# Mutating a minibinder against a Deltaproteobacteria (Fe-S)-binding protein

The target is an (Fe-S)-binding protein from a Deltaproteobacteria bacterium.

Target sequence: MGHLAQREEVLRELRKRLHRNPIGLPEHATVYEILSILFSEREAWVGARFPFGAVTLHEISQAVGIAEPELSEILEGMARKGLVISTKKAEERRYVLAMSMTGFFEFTFMRTNESLPMKRLAELMYTYRHTPEFVQEFFGSPTPRGRALIYGDVLPPVRSEVFP

Starting binder, the first template: GELERLLKAMRRYYAEAVRLFLEMNEEFQKYFRENGIDFDDFDFEDPEGPDFNEEFQEKHRDFGEAFYILEKLFHRLYHLLQNQ

Backbone model:
């Protein structure tokens, strides 16, 4: 199995893990390019195996099979990109894998970054948010996932106007 | 200028969305715990999946409002970037 095939397999696992949230991350080719830009190879590995909930460094280390010193550096990098949210409760630091719509993309833009292809990311995200798969996830389901965006109005059809 | 004001607004609503996500995540964990559901066995692809508790639904609505505002700001950002 070549390096690209292995990379693609990890990204598929990552998408599935990110989908396990009240607001999911539907299957689409554009989502894989978005993930490949945001997650390094190691970060995608960690994300794909990230435990549910707010978890400690030790718990993540056990789940992903990476020693804590290295894992800590990976998590810090992910946090700088908004891929992981770090919290502190009762003097214990915990981490939560970010839900896709908590601003992978918006956070990255806010940080101004010469290291990411921001125009390409903007194009991909715009395209992804207008796919039938994305729209169906947020407006076509009676489940809590679908209801999360009922109040956001229909994005593409009703708001086809360009905002100033 | 305009880009800076836009990014500042996006940061404000991003912070709100993150806070709401963390609260929803806590309610989500409580739901799984109270119903004895193993996260690894839960089928997130099931279109007939269960409704969650009322507190979760309230946080979900608030998150949706913050997300809607972020989407509008993103559309403005997208077009600013296209016109640069």
């Amino acid at each position: 199995m070549g390096h690209l095939a292995q990379r693609e397999e990890v990204l598929r696992e990552l998408r599935k893990r990110l989908h396990r949230n009240p607001i999911g991350l539907p299957e689409h080719a554009t989502v894989y390019e978005i993930l490949s830009i945001l997650f390094s190879e190691r970060e995608a590995w960690v994300g794909a195996r990230f435990p549910f909930g707010a978890v400690t460094l030790h718990e993540i280390s056990q789940a992903v099979g990476i020693a804590e010193p290295e894992l800590s550096e990976i998590l810090e990098g992910m946090a700088r990109k908004g891929l992981v949210i770090s919290t502190k409760k009762a003097e214990e630091r915990r981490y939560v894998l970010a839900m896709s719509m908590t601003g992978f993309f918006e956070f990255t833009f806010m940080r101004t970054n010469e290291s990411l292809p921001m125009k390409r990311l903007a194009e991909l995200m715009y395209t992804y948010r207008h796919t039938p798969e994305f729209v169906q996830e947020f407006f076509g389901s009676p489940t809590p996932r679908g209801r999360a965006l009922i109040y956001g109005d229909v994005l593409p059809p009703v708001r086809s106007e360009v905002f100033p | 200028g305009e880009l800076e004001r836009l990014l500042k607004a996006m940061r404000r609503y991003y912070a709100e969305a993150v806070r709401l996500f963390l609260e929803m995540n806590e309610e989500f964990q409580k739901y799984f715990r109270e119903n004895g559901i193993d996260f690894d066995d839960f089928d997130f692809e099931d279109p007939e999946g269960p409704d969650f508790n009322e507190e979760f639904q309230e946080k979900h609505r608030d998150f949706g409002e913050a997300f809607y505002i972020l989407e509008k700001l993103f559309h403005r950002l997208y077009h600013l970037l296209q016109n640069q």

All structures and outcomes here are computed, and no affinity has been measured.

## 1. E45→D, K72→R, F74→L

Loop residue E45 hydrogen-bonds to target H19. On the binder's second helix, K72 has no steady partner and F74 rests against target F105, A122, M125 and Y126.

In the prediction, these mutations appear to be neutral, so the template stays. D45 keeps the hydrogen bond, R72 remains free, and the binder shifts to put L74 against target F104 and F105. A smaller hydrophobe can apparently find a seat here.

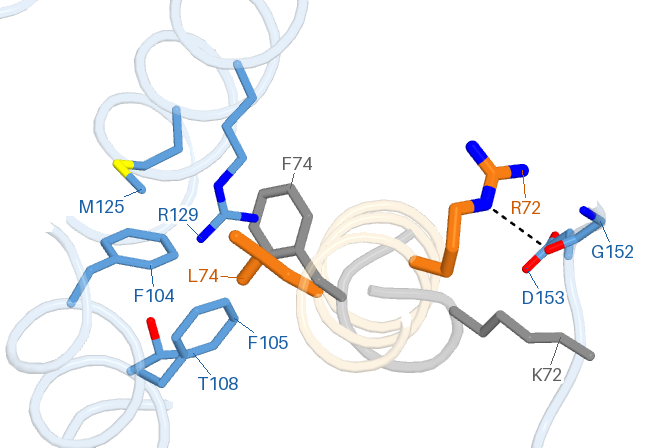
F74→L and K72→R near target F104, F105 and M125, with old side chains gray, new ones orange and target residues blue. Throughout, dashed lines are the polar contacts of just the one model drawn; the text follows the consensus of the predictions, so the two can differ.

## 2. R11→I, Y14→S

On the first helix, R11 leans on target M110, and Y14 on target G103, F107 and M110.

Here the pair keeps predicted binding steady and is not retained. The binder moves, bringing I11 to target F109 and S14 to target F105. New packing around target P22 may offset the loss of the ring.

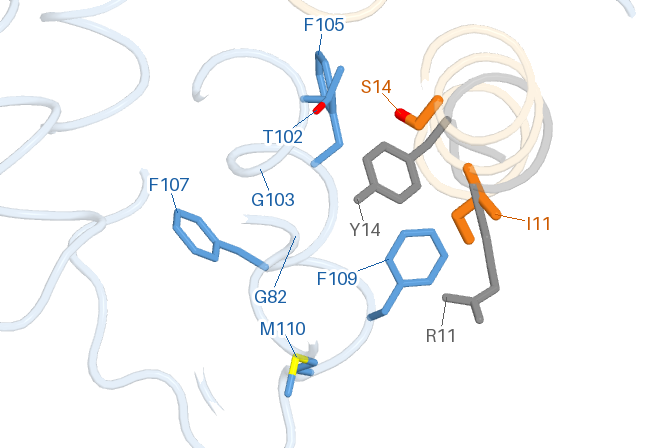
Y14→S and R11→I near target F105, F109 and M110.

## 3. N25→K, P50→Q, R61→Y

First-helix N25 grazes target F52, G53, A54 and V96, loop residue P50 brushes target P144, and second-helix R61 lies against target Y151.

Our calculations indicate that this trio strongly disfavors complex formation, and it is dropped. No reliable pose emerges, so there are no new contacts to interpret. A lysine beside that largely nonpolar patch could be costly, but the other mutations could equally be responsible.

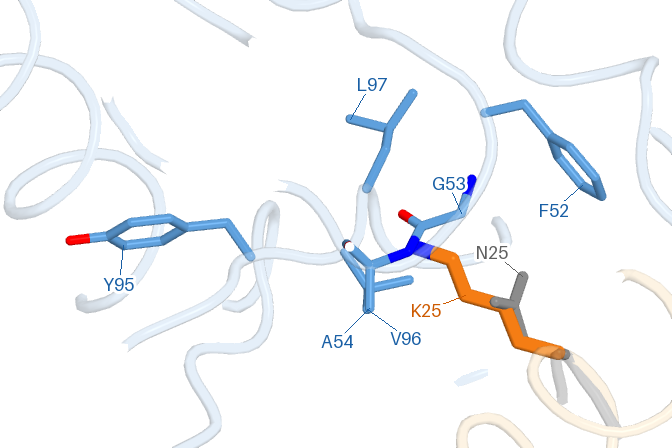
N25→K laid onto the template's pose, near target F52, G53, A54 and V96.

## 4. R11→K, E71→R

R11 touches target M110, while E71, on the second helix, forms a salt bridge with target R129.

The mutant's predicted affinity decreases sharply, and the template stands. The model cannot place this binder with confidence. R11→K preserves the charge, so I suspect E71→R, which would confront the target's arginine with another positive group.

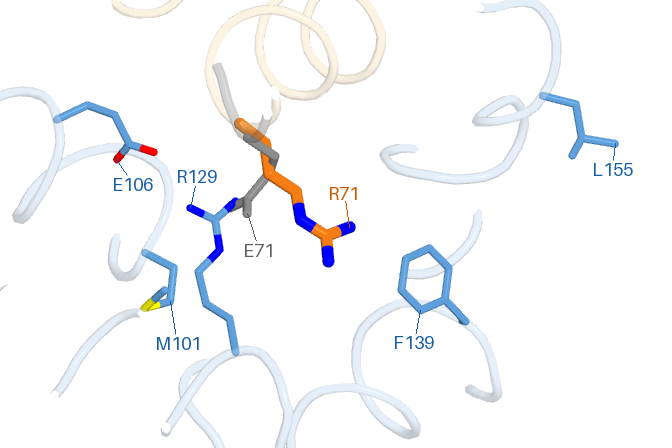
E71→R near target E106, R129 and F139.

## 5. F44→Y, P47→Q, H79→N

In the loop, F44 contacts target R20, N21 and R145, hydrogen-bonding to the last through its backbone, and P47 skims target P142 and T143. H79, on the second helix, makes no lasting contact.

As modelled, the mutations appear neutral and are left behind. Y44 holds only target R20, while Q47 and N79 are free. Fresh contacts from binder F63 to target F138 and binder L73 to target F163 may compensate for the looser loop.

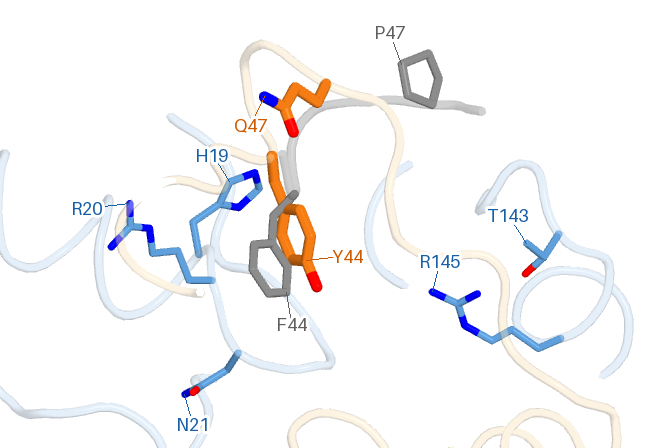
F44→Y and P47→Q near target R20, N21 and R145.

## 6. F42→Y, H75→N

Loop residue F42 just reaches target R20, and second-helix H75 sits against target Y126.

Here computed binding holds steady, leaving the template unchanged. Y42 is as peripheral as the phenylalanine, and N75 only brushes target Y126. The histidine's packing therefore seems dispensable.

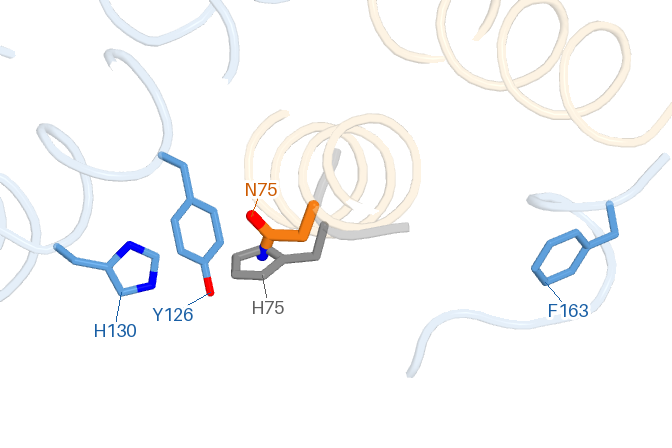
H75→N near target Y126, H130 and F163.

## 7. D46→R, E71→Y

Loop residue D46 has no stable partner, and E71 makes its salt bridge with target R129.

The calculations indicate that this pair favors complex formation, and it becomes the template. Y71 lies against target R129, while R46 merely grazes target R145. As the pose adjusts, binder M24 reaches target P22 and the backbone of binder F44 bonds to target H19.

The salt bridge at 71 is evidently replaceable. An aromatic face can accommodate an arginine without the repulsion expected from R71, though the gain belongs to both mutations together.

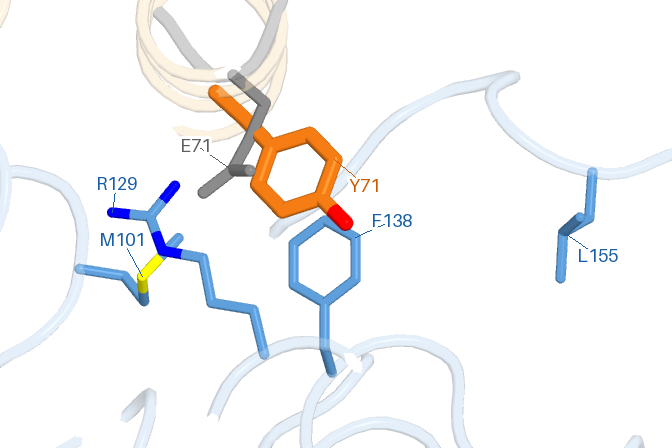
E71→Y near target M101, R129 and F138.

## 8. E26→D, F44→Y, F67→L

First-helix E26 is unengaged. F44 touches target R20 and bonds through its backbone to target H19, while second-helix F67 nestles among target I23, M101, T102 and F138.

This mutant's predicted affinity falls steeply, and it is discarded. D26 gains a salt bridge with target K89, Y44 contacts target R20 and P22 without the backbone bond, and L67 keeps the same neighbors. Leucine may fill that site less well, and the shifted binder's M24 and F28 both leave target P22.

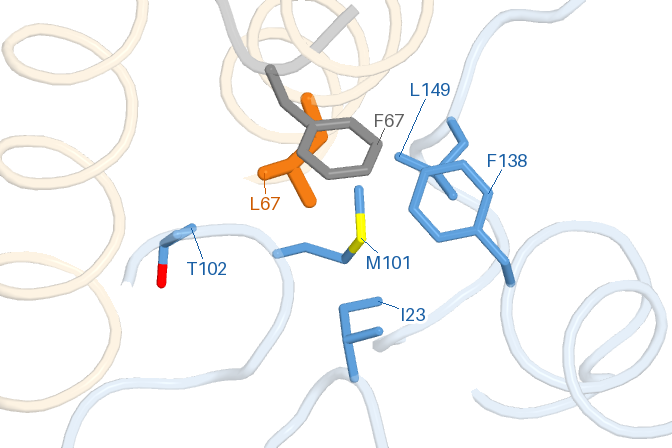
F67→L among target I23, M101, T102 and F138.

## 9. Y14→Q, F44→L, F74→L

Three binder rings are replaced: Y14 against target F107 and M110, F44 at target H19 and R20, and F74 against target F109, A122, M125 and R129.

In the prediction, the set appears to compromise binding, so the template stays. Q14 keeps only target M110, L44 hardly reaches target R20, and L74 moves to target F105, E106 and F109. Smaller residues at 14 and 74 are tolerated in the starting design, which points toward the lost loop anchor or the cumulative loss of surface.

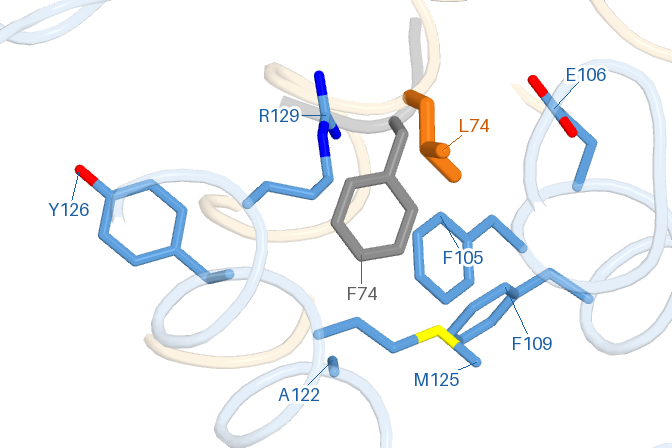
F74→L near target F105, F109, A122 and M125.

## 10. F21→Q, F39→Y, Y68→E

First-helix F21 covers target I85, V96, A98 and M99. Loop residue F39 touches target R20 and F52, its backbone bonded to R20. Second-helix Y68 has no steady contact.

Here the mutations raise predicted binding, and all three enter the template. Q21 stays against target I85 and M99 and hydrogen-bonds to the latter's backbone. Y39 adds a bond to the backbone of target R20, and E68 pairs with target R129 while touching target F139. Each adds a polar interaction alongside packing, which probably helps, although their shares cannot be separated.

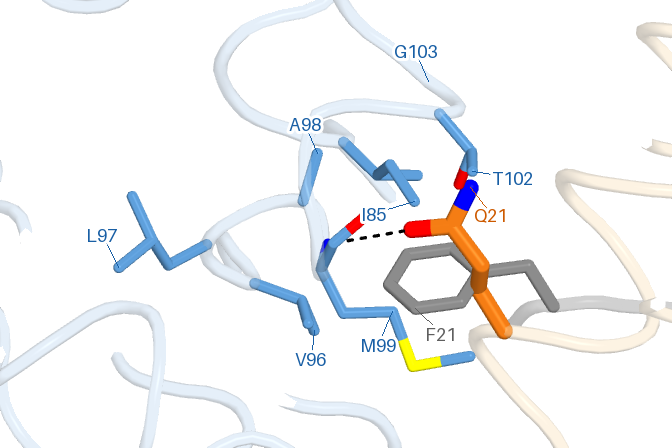
F21→Q near target I85, A98, M99 and T102.

## 11. N25→I, E48→R, G64→I, K72→D

N25 now rests on target V96, and loop residue E48 skims target Q136. On the second helix, G64 is barely within reach of target F139 and K72 is free.

Our calculations indicate that these four favor complex formation, making this mutant the template. I25 meets target P22 and F52, and I64 meets target F138 and F139. R48 forms a salt bridge with target E137 and bonds to the backbone of target H19 and N21, while D72 only grazes target Y151. The likely benefit is better filling of two nonpolar patches, plus a tether for the loop.

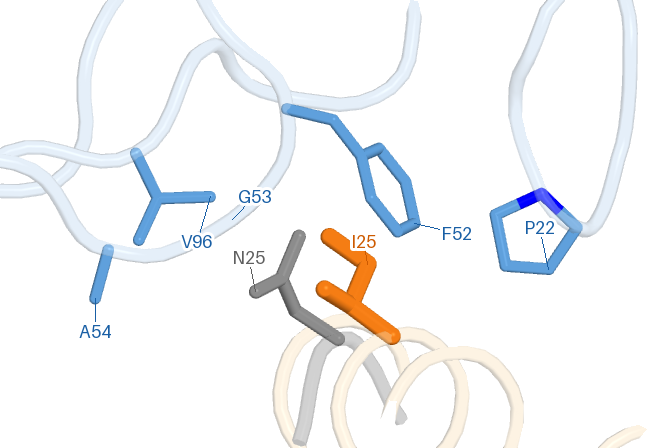
N25→I near target P22, F52 and V96.

## 12. Y14→R, F44→Y, R48→E

Y14 now lies on target T102, F105 and F109. F44 contacts target H19, R20 and N21, and R48 links target H19, N21 and E137.

The mutant's computed affinity decreases, and it is set aside. R14 gains a salt bridge with target E106, but Y44 touches only target H19 and E48 has no steady partner. Glutamate can neither donate arginine's hydrogen bonds nor pair with target E137, so a loosened loop is a plausible cause.

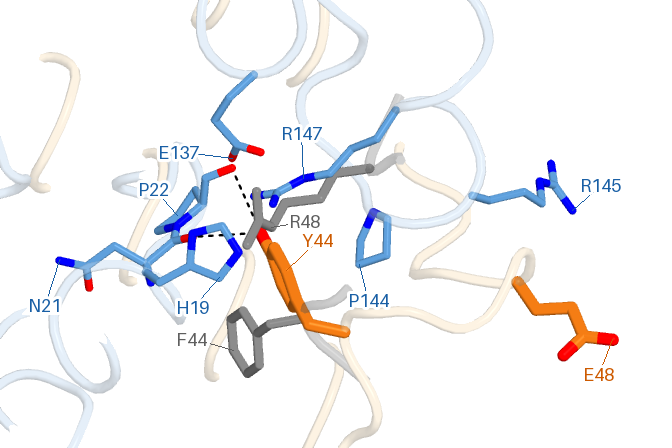
F44→Y and R48→E near target H19, N21 and E137, with the old binder laid onto the new pose.

## 13. Q21→E, F44→D, Y71→F

Q21 hydrogen-bonds to target T102 and the backbone of target M99. F44 spans target H19 to N21, and Y71 contacts target F105, M125 and R129.

As modelled, these mutations appear to compromise binding and are not kept. E21 retains both bonds and F71 keeps its neighbors, adding target Y126, but D44 scarcely reaches the target. Losing that ring is the most visible cost, though a charge at 21 may contribute.

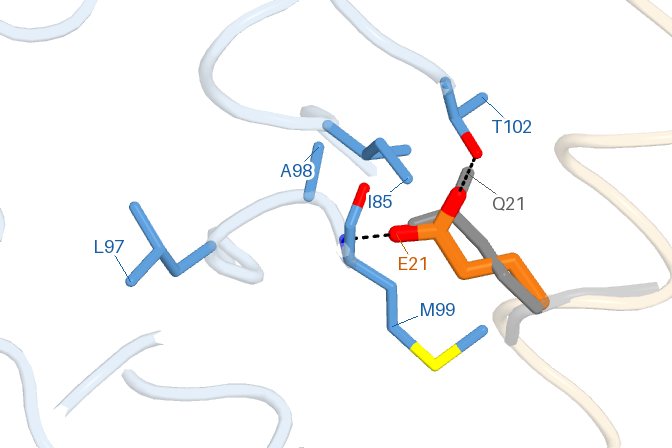
Q21→E near target I85, M99 and T102.

## 14. Y14→E, F28→Y, Y39→D

Y14 rests on target T102, F105 and F109, and first-helix F28 on target P22 and F52. Y39 bonds twice to target R20 and touches target F52.

Here the trio lowers predicted binding, so the template stands. E14 and D39 form salt bridges with target R111 and R20 respectively, and Y28 moves to target N21 and P22. Neither 28 nor 39 now covers target F52, and the new ion pairs apparently do not repay the lost packing.

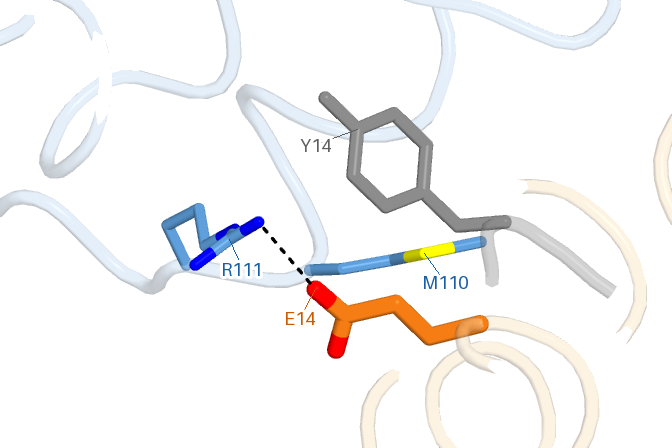
Y14→E near target M110 and R111, with the old binder laid onto the new pose.

## 15. Y39→F, D72→N, Y78→W

Y39 holds target R20 and F52. On the second helix, D72 skims target Y151 and Y78 contacts target K119 and A122.

The calculations indicate that this set strongly disfavors complex formation, and it is dropped. F39 loses the hydroxyl's bond, N72 stays peripheral, and W78 settles on target A122 and Y126. Binder M10 and Y14 slide off target F109. The bulkier tryptophan may drive the shift, but these modest local changes do not clearly explain so large a loss.

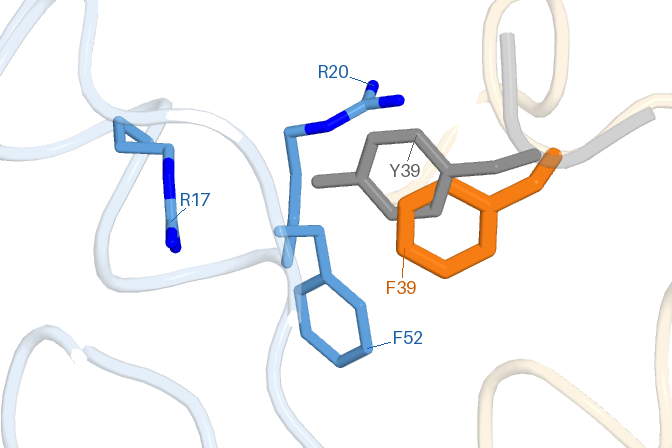
Y39→F near target R17, R20 and F52.

## 16. R61→E, H75→E

Neither of these second-helix residues has a steady target contact in the current template.

The mutant's predicted affinity decreases greatly, and it is not retained. E61 stays free and E75 bonds to target H130, yet the binder moves: its M10 and Y14 leave target F109, and its M24 leaves target P22. The added negative charge might favor a different pose, but the contacts do not show why.

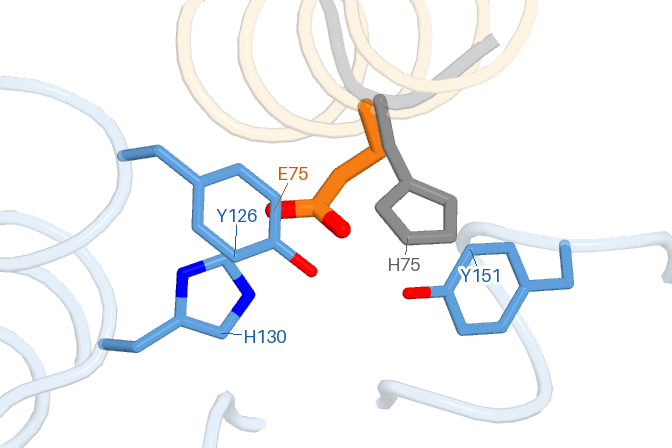
H75→E near target Y126, H130 and Y151, with the old binder laid onto the new pose.

## 17. M10→F, Q21→E, I64→F

First-helix M10 touches target F109, Q21 bonds to target M99 and T102, and I64 sits against target F138 and F139.

In the prediction, the mutations appear to compromise binding, and the template stays. F10 adds target F105, E21 keeps both bonds, and F64 trades target F139 for I23. Binder Y14 and F32 lose target F109 and F52 respectively. The larger rings may displace their neighbors, or the charge at 21 may be unwelcome.

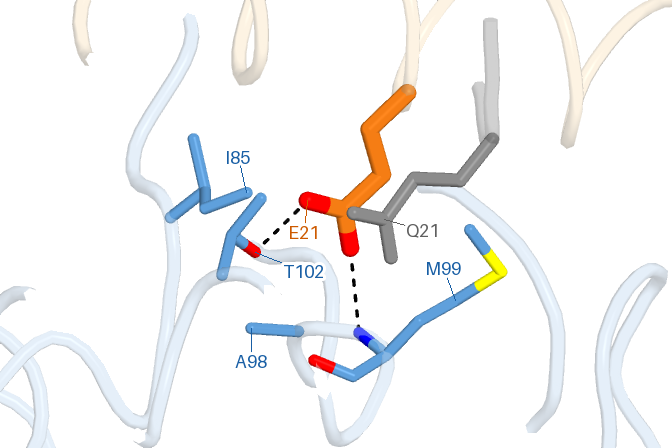
Q21→E near target A98, M99 and T102.

## What this target wants from a binder

The best design is mutant 11, predicted to bind far better than the start. It carries F21→Q, N25→I, F39→Y, D46→R, E48→R, G64→I, Y68→E, E71→Y and K72→D.

Final sequence: GELERLLKAMRRYYAEAVRLQLEMIEEFQKYFRENGIDYDDFDFERPRGPDFNEEFQEKHRDFIEAFEILYDLFHRLYHLLQNQ

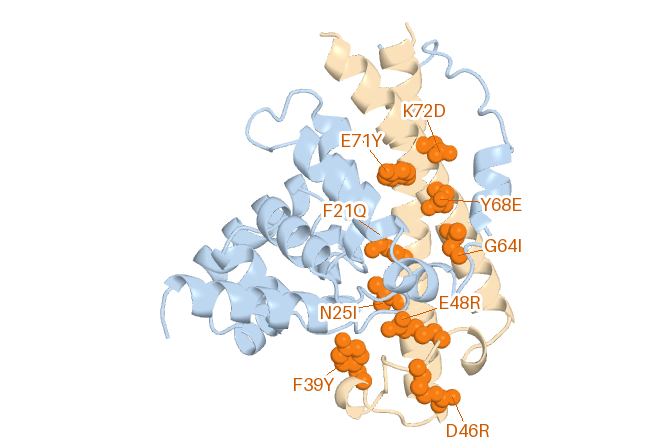
The final complex, with the target pale blue, the binder pale orange and side chains that differ from the start as orange spheres.

The predictions favor broad nonpolar coverage from both binder helices. On the first, M10 and Y14 cover target F109, V18 and L22 meet target I85, and M24, I25, F28 and F32 gather around target P22 and F52. On the second, F63, I64 and F67 surround target F138, while F67, Y71 and F74 share target F105.

They also favor a few well-placed polar groups on the binder: glutamine at 21 for target M99 and T102, tyrosine at 39 for target R20, arginine at 48 for target H19, N21 and E137, and glutamate at 68 beside the ring at 71 for target R129. F44 helps seat the loop against target H19 to N21.

The models argue against positive charge at binder positions 25 and 71, acids at 21 and 48, a small residue at 44, extra bulk at 64 or 78, and trading aromatic packing for salt bridges. Even acids at the unengaged positions 61 and 75 accompany a large predicted loss. Since every mutant changes several residues, these preferences remain inferences from combinations.